The starting design is a nanobody (VHH) of 121 residues, modelled against the methylated-DNA-[protein]-cysteine S-methyltransferase DNA binding domain-containing protein of Hydrocarboniphaga effusa. No binding measurement enters this account: every structure and outcome is computed.

Target sequence: MTTDSRLTPAVIAIRAALRKVPAGRVVTYGQLAAIAGFPGRARLAGKSLWQEQGEDYMPWYRVLASPGRIAFAQGTQAFREQRKRLLSEGVEVRAGKVNLEVYGWRPHSAAPVLD

Starting design: QVQLQESGGGLVQAGGSLRLSCAASGRTISDYDVGWFRQAPGKEREFVAAIGGLRRFINYADSVKGRFTISRDNAKNTVYLQMNSLKPEDTAVYYCAAAEGGFFVDWFDYWGQGTQVTVSS

Residues are numbered sequentially along each chain, not by an antibody scheme. In the binder's CDR3, Trp107 lies against the target's Tyr29, Ala42 and Arg43, and Asp109 forms a salt bridge with that arginine. The binder's Phe103 and Phe104 cover target loop residues Phe72 and Ala71, respectively. In CDR2, Phe57 meets the target's Trp50, while Asn59 hydrogen-bonds to target Thr76 and the backbone just beyond it. The framework also takes part, with Asp62 engaging the target's Gly75 and Arg80.

Each trial mutates the best design so far, called the reference.

## Trial 1: Asp31→Thr

Judged against the reference, the Asp31→Thr variant's predicted hold on the target is looser. Asp31, in CDR1, only grazes the target's Lys47, and threonine makes no lasting contact. The carboxylate may offer some longer-range attraction to the lysine, but so faint a contact does not establish the cause. Asp31 is retained.

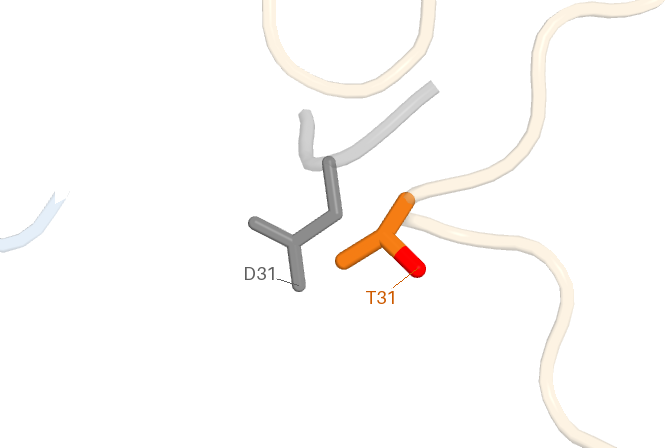
Asp31→Thr, with no target residue near enough to draw; close-ups show the old side chain in gray, the new one in orange and target residues in blue. Dashes in these pictures mark polar contacts in a single prediction; a bond that most other predictions lack is treated as absent in the text.

## Trial 2: Leu54→Tyr

In the presence of Leu54→Tyr, predicted binding appears unaffected. The CDR2 leucine has no persistent partner, whereas tyrosine reaches the target's Arg6. Elsewhere, binder Phe47 gains contact with target Ala73, and binder Asp106 forms a salt bridge with target Arg69. These additions bring no net advantage, and the reference stands.

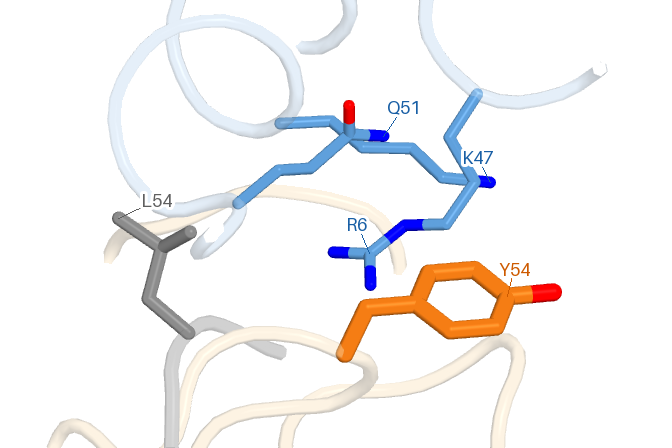
Leu54→Tyr with target Arg6, Lys47 and Gln51, the old binder overlaid on the new pose.

## Trial 3: Phe104→Ala

Modelling Phe104→Ala suggests unchanged binding. The CDR3 ring rests on the target's Ala71, which the replacement only brushes. Since so much hydrophobic surface can go without penalty, the ring probably contributes little on balance in this design. The mutation is not adopted.

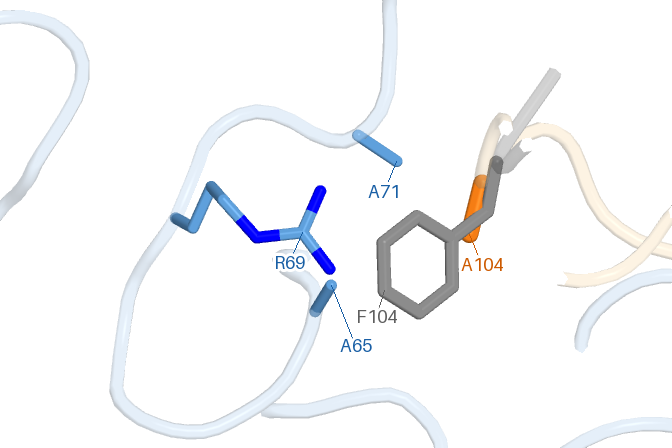
Phe104→Ala with target Ala65, Arg69 and Ala71.

## Trial 4: Phe104→Gly

Against the reference, Phe104→Gly is predicted to make a poorer binder. Like alanine, glycine keeps only a marginal contact with target Ala71. Here, however, binder Phe57 also leaves target Trp50 and binder Trp107 leaves target Ala42, although Leu54 picks up the target's Arg6. Because alanine is tolerated, the likelier fault is glycine's backbone freedom, which could unsettle CDR3 and its neighbours. The reference is unchanged.

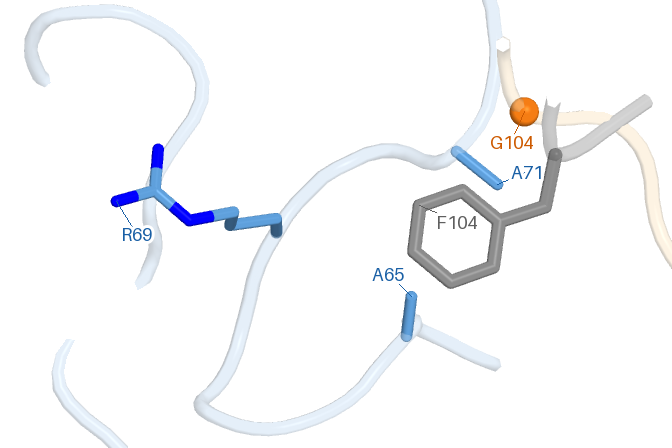
Phe104→Gly with target Ala65, Arg69 and Ala71.

## Trial 5: Asp33→Asn + Leu54→Gly

The Asp33→Asn + Leu54→Gly variant has a firmer predicted hold than the reference. In CDR1, Asp33 merely skims the target's Trp50, while Asn33 settles against target Gln51. In CDR2, where leucine has no stable contact, the Gly54 backbone hydrogen-bonds to the backbone of target Gln51 and also to target Gln53.

A neutral amide may be easier to bury here than a carboxylate, and glycine may let the main chain approach more closely. Neither mutation is tested alone, so the gain belongs to the pair. Both are carried into the new reference.

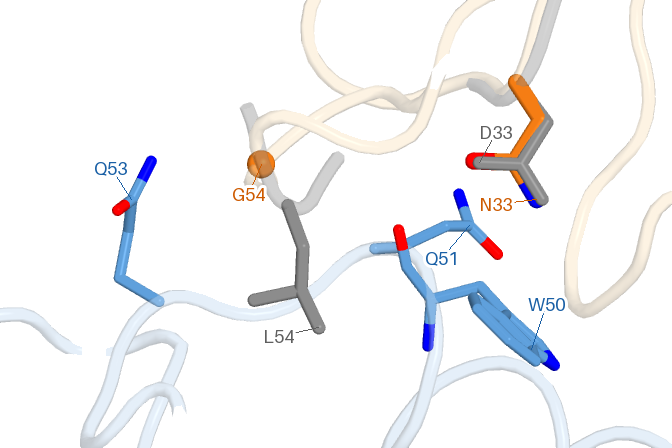
Asp33→Asn + Leu54→Gly with target Trp50, Gln51 and Gln53, the old binder overlaid on the new pose.

## Trial 6: Ile58→Thr

With Ile58→Thr, computed binding appears unaffected. Neither side chain at this CDR2 position engages the target consistently, which may explain why a more polar one is tolerated. Binder Trp107 gains a backbone hydrogen bond to target Arg43, while the bond from binder Gly54 to target Gln53 is among the contacts lost. Ile58 stays.

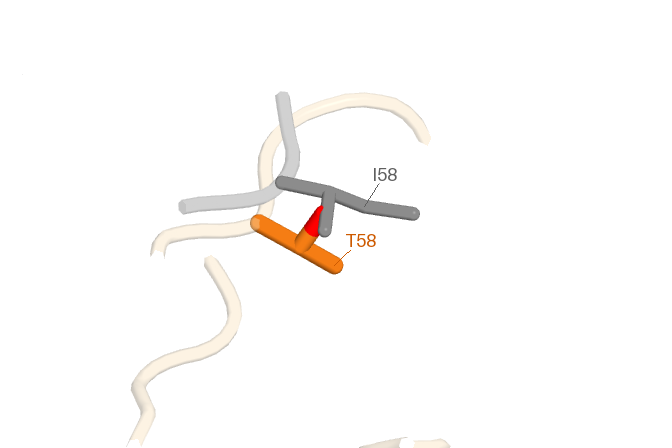
Ile58→Thr, with no target residue within drawing range.

## Trial 7: Tyr32→Phe

Calculations on Tyr32→Phe suggest unchanged binding. The CDR1 tyrosine only just reaches the target's Gln51, and without the hydroxyl even that contact fades. Binder Asp62 also slips off target Thr76. The hydroxyl seems dispensable, but removing it gains nothing, and Tyr32 is kept.

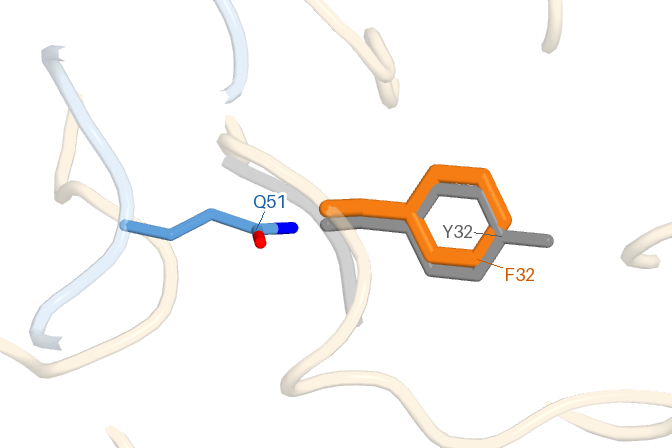
Tyr32→Phe with target Gln51.

## Trial 8: Ala99→Pro

Relative to the reference, Ala99→Pro is predicted to make a far poorer binder. Ala99 sits at the base of CDR3, in only fleeting contact with target Gln51. The proline variant cannot be placed on the target with confidence, so its contacts are unknown. Proline restricts the backbone and lacks an amide hydrogen, and it may distort the start of the loop. The mutation is discarded.

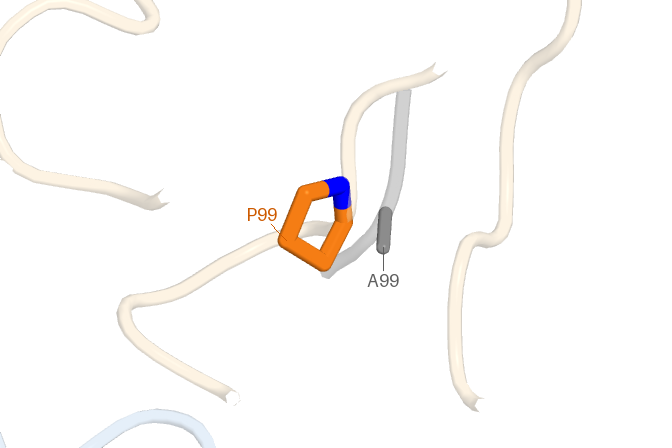
Ala99→Pro, with no target residue near enough to show.

## Trial 9: Gly101→Tyr

Judged against the reference, the Gly101→Tyr variant's modelled hold is looser. The backbone of Gly101, in CDR3, hydrogen-bonds to target Gln51. Tyrosine instead lies along the target's Arg43 and Lys47 and makes a backbone bond with the lysine.

Binder Phe104 and Trp107 gain contact with target Phe72 and Gly46, respectively, but Trp107 loses target Ala42 and binder Gly54 loses its backbone bond with target Gln51. The ring probably displaces a loop that otherwise fits closely against the helix. Gly101 is retained.

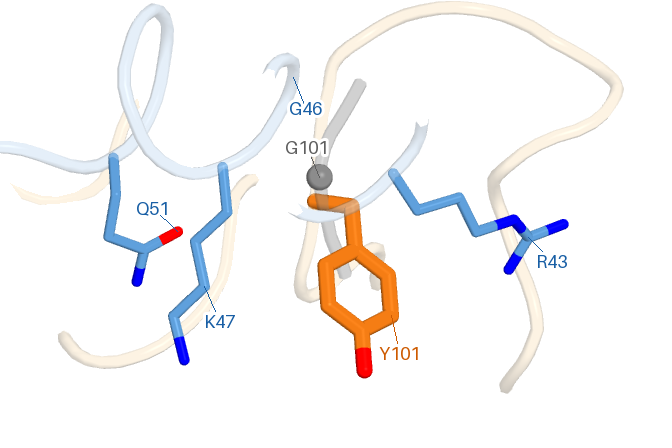
Gly101→Tyr with target Arg43, Gly46, Lys47 and Gln51.

## Trial 10: Phe104→Ala

When Phe104→Ala is introduced into the present reference, predicted binding appears enhanced. The ring here contacts the target's Tyr29 and Ala71, whereas alanine only skirts target Arg69 and Ala71. Binder Asp106 gains a salt bridge with that arginine, binder Trp107 a backbone hydrogen bond to target Arg43, and binder Phe47 a contact with target Ala73. The Gly54 bond to target Gln53 and the Asp62 contact with target Thr76 are lost.

Removing the ring may let the rest of CDR3 seat better. The same mutation is neutral in trial 3, so its value apparently depends on the Asn33 and Gly54 background. Ala104 joins the reference.

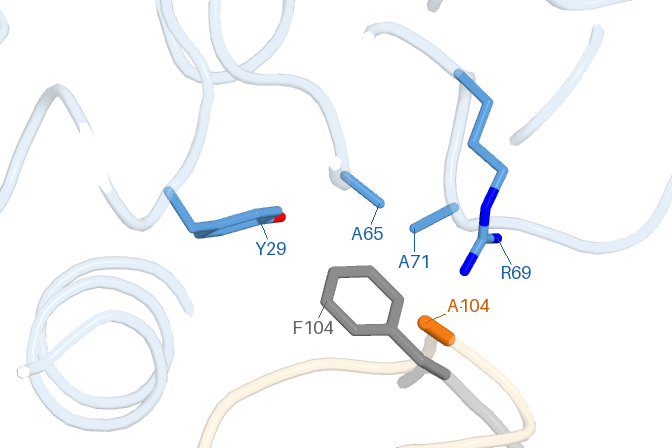
Phe104→Ala with target Tyr29, Ala65, Arg69 and Ala71.

## Trial 11: Asn59→Met

Modelling Asn59→Met suggests poorer binding. The CDR2 asparagine nestles against the target's Thr76 and Ala78, hydrogen-bonding to the former and to the backbone of the latter. Methionine touches both and extends to target Phe72, but cannot reproduce those bonds. Extra nonpolar contact seems a poor exchange for a matched amide, and Asn59 remains.

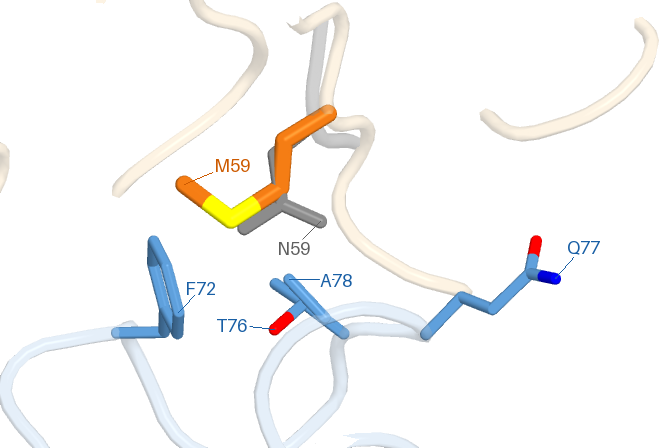
Asn59→Met with target Phe72, Thr76, Gln77 and Ala78.

## Trial 12: Tyr32→Trp

Against the reference, Tyr32→Trp is predicted to leave binding unchanged. The indole, like the tyrosine ring, makes only glancing contact with target Gln51. Together with trial 7, this suggests a peripheral position that is indifferent to which aromatic residue fills it. The mutation is not carried forward.

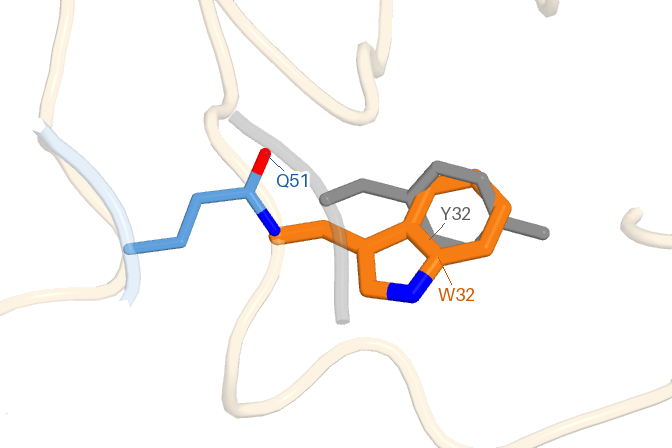
Tyr32→Trp with target Gln51.

## Trial 13: Phe103→Trp

The Phe103→Trp variant's computed hold is looser than that of the reference. Both CDR3 rings contact the target's Trp50 and Phe72, so the larger one finds no new partner. Binder Asn33 loses its packing against target Gln51, and the backbone bond to target Arg43 passes from binder Trp107 to Asp106. This aromatic site seems sized for phenylalanine, with the indole nudging nearby residues aside. Phe103 is kept.

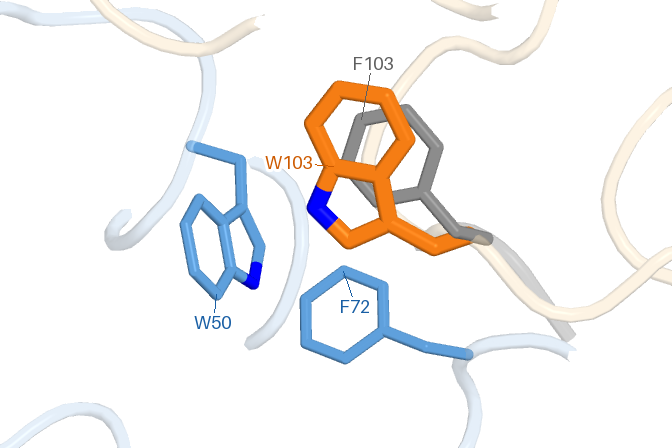
Phe103→Trp with target Trp50 and Phe72.

## Trial 14: Gly53→Tyr

In the presence of Gly53→Tyr, predicted binding appears unaffected. The CDR2 glycine lightly touches the target's Trp50 and Gln51, while tyrosine rests against target Lys47 and Trp50. Binder Arg56 also gains contact with target Glu52. However, binder Asp31 loses its backbone bond to target Gln51, and Asn33 no longer lies against that residue. Gains and losses plausibly cancel, and Gly53 stays.

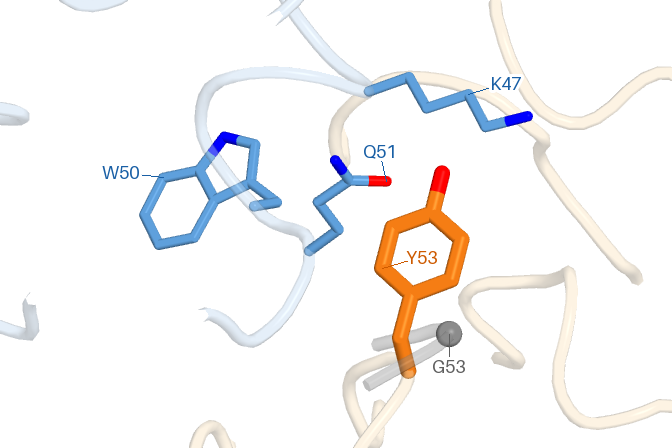
Gly53→Tyr with target Lys47, Trp50 and Gln51.

## Trial 15: Gly52→Ser + Gly53→Leu

Calculations on Gly52→Ser + Gly53→Leu suggest unchanged binding. Serine, like the glycine it replaces, remains at the edge of target Trp50. Leucine fits against the target's Lys47, Trp50 and Gln51, and binder Gly54 gains a backbone bond with the tryptophan. As in trial 14, Asp31 and Asn33 give up contacts with target Gln51, so bulk in this part of CDR2 seems to compete with CDR1. Neither mutation is adopted.

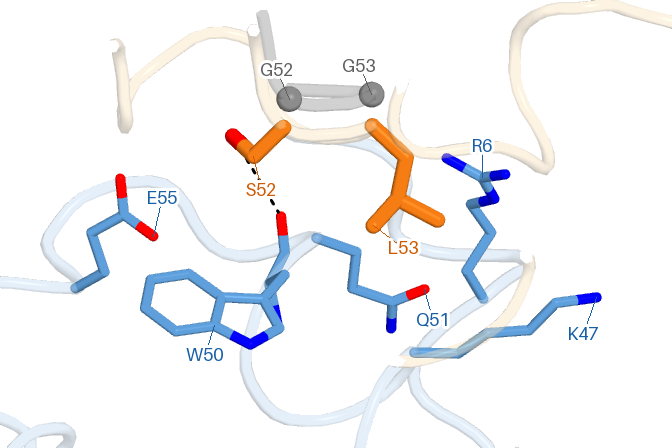
Gly52→Ser + Gly53→Leu with target Arg6, Lys47, Trp50, Gln51 and Glu55.

## Trial 16: Gly101→Phe

Compared with the reference, Gly101→Phe is predicted to make a far poorer binder. Gly101 now skims the target helix at Arg43, Gly46, Lys47, Trp50 and Gln51. Phenylalanine contacts the arginine and lysine, but binder Trp107 loses both target Ala42 and its backbone bond to Arg43, and binder Asn33 loses its packing against Gln51. As with tyrosine, the ring seems to act as a wedge where there is little room. The reference stands.

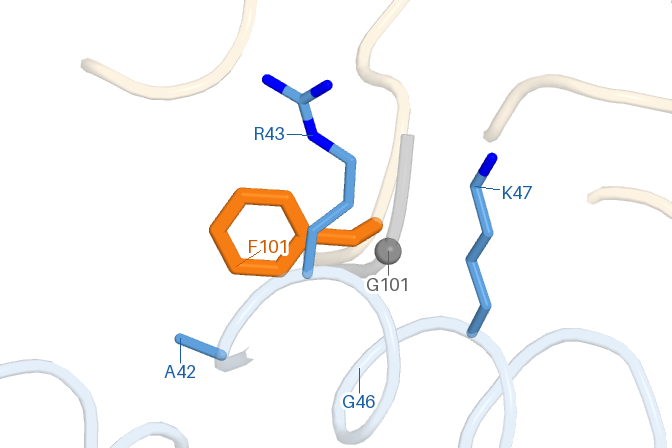
Gly101→Phe with target Ala42, Arg43, Gly46 and Lys47.

## Trial 17: Phe57→Met + Trp107→Gln

Judged against the reference, the Phe57→Met + Trp107→Gln variant's predicted hold is much looser. Phe57 spans the target's Trp50, Phe72 and Ala78, of which methionine keeps only the tryptophan. Trp107 covers target Tyr29, Ala42 and Arg43, whereas glutamine scarcely reaches the arginine. Binder Asp31 and Asn33 also lose contacts with target Gln51, as does binder Phe47 with target Ala73.

The loss of broad aromatic surfaces is the likely cause, although the cost cannot be divided between the mutations. Both are rejected.

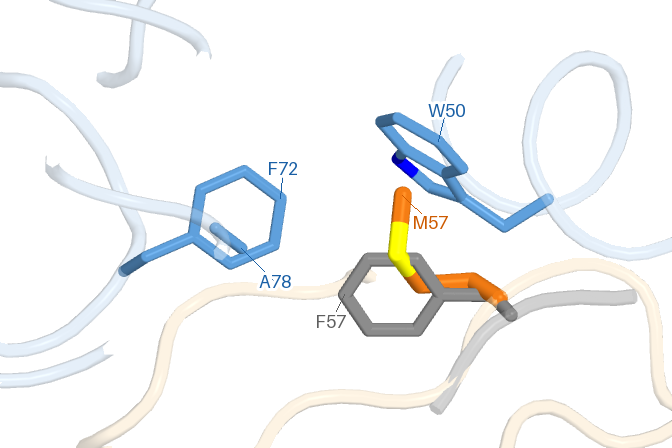
Phe57→Met, from the paired mutation, with target Trp50, Phe72 and Ala78.

## Trial 18: Glu100→Ser

With Glu100→Ser, modelled binding appears unaffected. The CDR3 glutamate leans against the target's Lys47 without forming a salt bridge, and serine only brushes target Arg43 and Gln51. Despite the opposite charges, the glutamate–lysine contact seems to be worth little. Glu100 is retained.

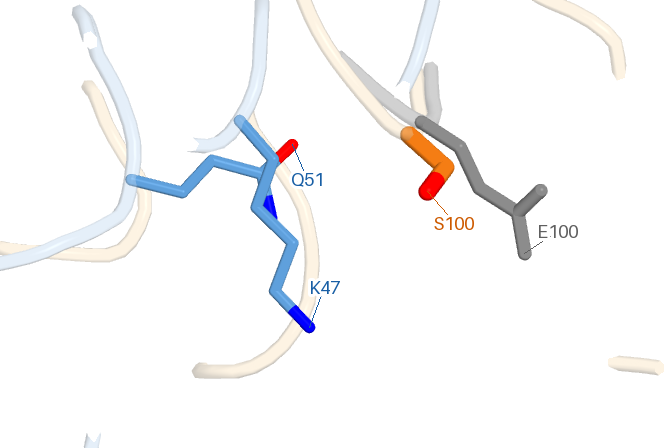
Glu100→Ser with target Lys47 and Gln51.

## Trial 19: Asn33→His

Modelling Asn33→His suggests poorer binding. In the reference, Asn33 both lies against and hydrogen-bonds to target Gln51, whereas histidine contacts target Trp50 instead. Binder Asp31 also loses its bond to the glutamine, and the backbone bond to target Arg43 shifts from binder Trp107 to Asp106. The bulkier imidazole probably cannot reproduce the amide's fit. Asn33 is kept.

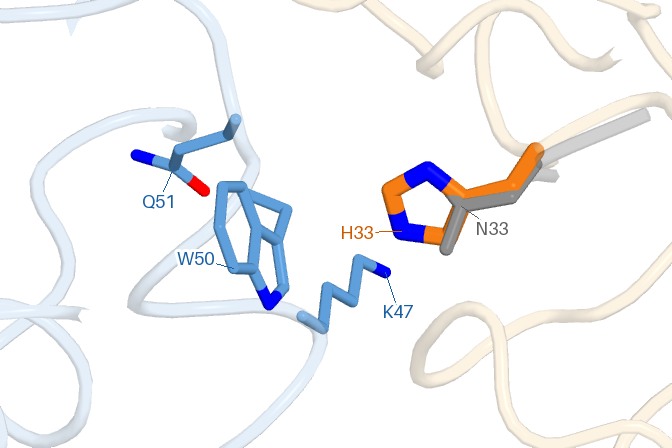
Asn33→His with target Lys47, Trp50 and Gln51.

## Resulting design

The best design overall is the reference from trial 10, carrying Asp33→Asn + Leu54→Gly + Phe104→Ala. Its interface is modelled with confidence, and it is predicted to bind far better than the starting design.

Final sequence: QVQLQESGGGLVQAGGSLRLSCAASGRTISDYNVGWFRQAPGKEREFVAAIGGGRRFINYADSVKGRFTISRDNAKNTVYLQMNSLKPEDTAVYYCAAAEGGFAVDWFDYWGQGTQVTVSS

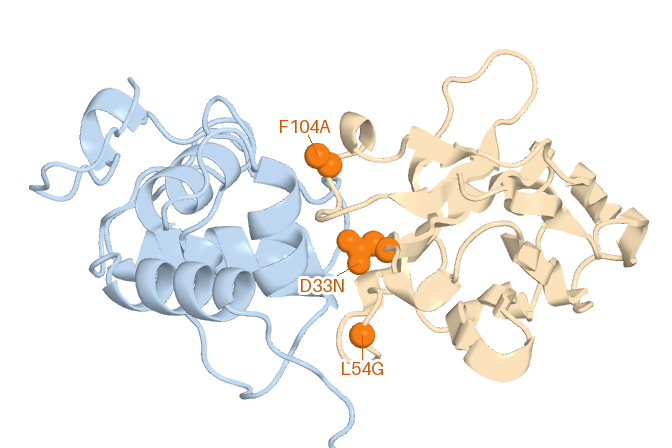
The whole final complex, with the target in pale blue, the binder in pale orange and the side chains that differ from the start as orange spheres.

## What the target asks of a binder

The predictions favor aromatic cover of two target patches: binder Phe57 and Phe103 on Trp50 and Phe72, and binder Trp107 on Tyr29, Ala42 and Arg43. Phenylalanine fares better than tryptophan at 103, while the evidence for 57 and 107 comes from their joint replacement.

They also favor compact amides at binder positions 33 and 59, hydrogen-bonded to target Gln51 and to target Thr76 and Ala78, respectively. Aspartate is preferred to threonine at 31. Salt bridges complete the modelled interface, from binder Asp62, Asp106 and Asp109 to target Arg80, Arg69 and Arg43, and from binder Arg56 to target Asp56, though none is tested directly.

Small residues are favored at several binder positions: glycine at 101, alanine at 104 and, alongside Asn33, glycine at 54. The changes tried at 32, 52, 53, 58 and 100 make little predicted difference. The models argue against proline at 99, an aromatic ring at 101, glycine at 104, and replacing the hydrogen-bonding asparagines with histidine at 33 or methionine at 59.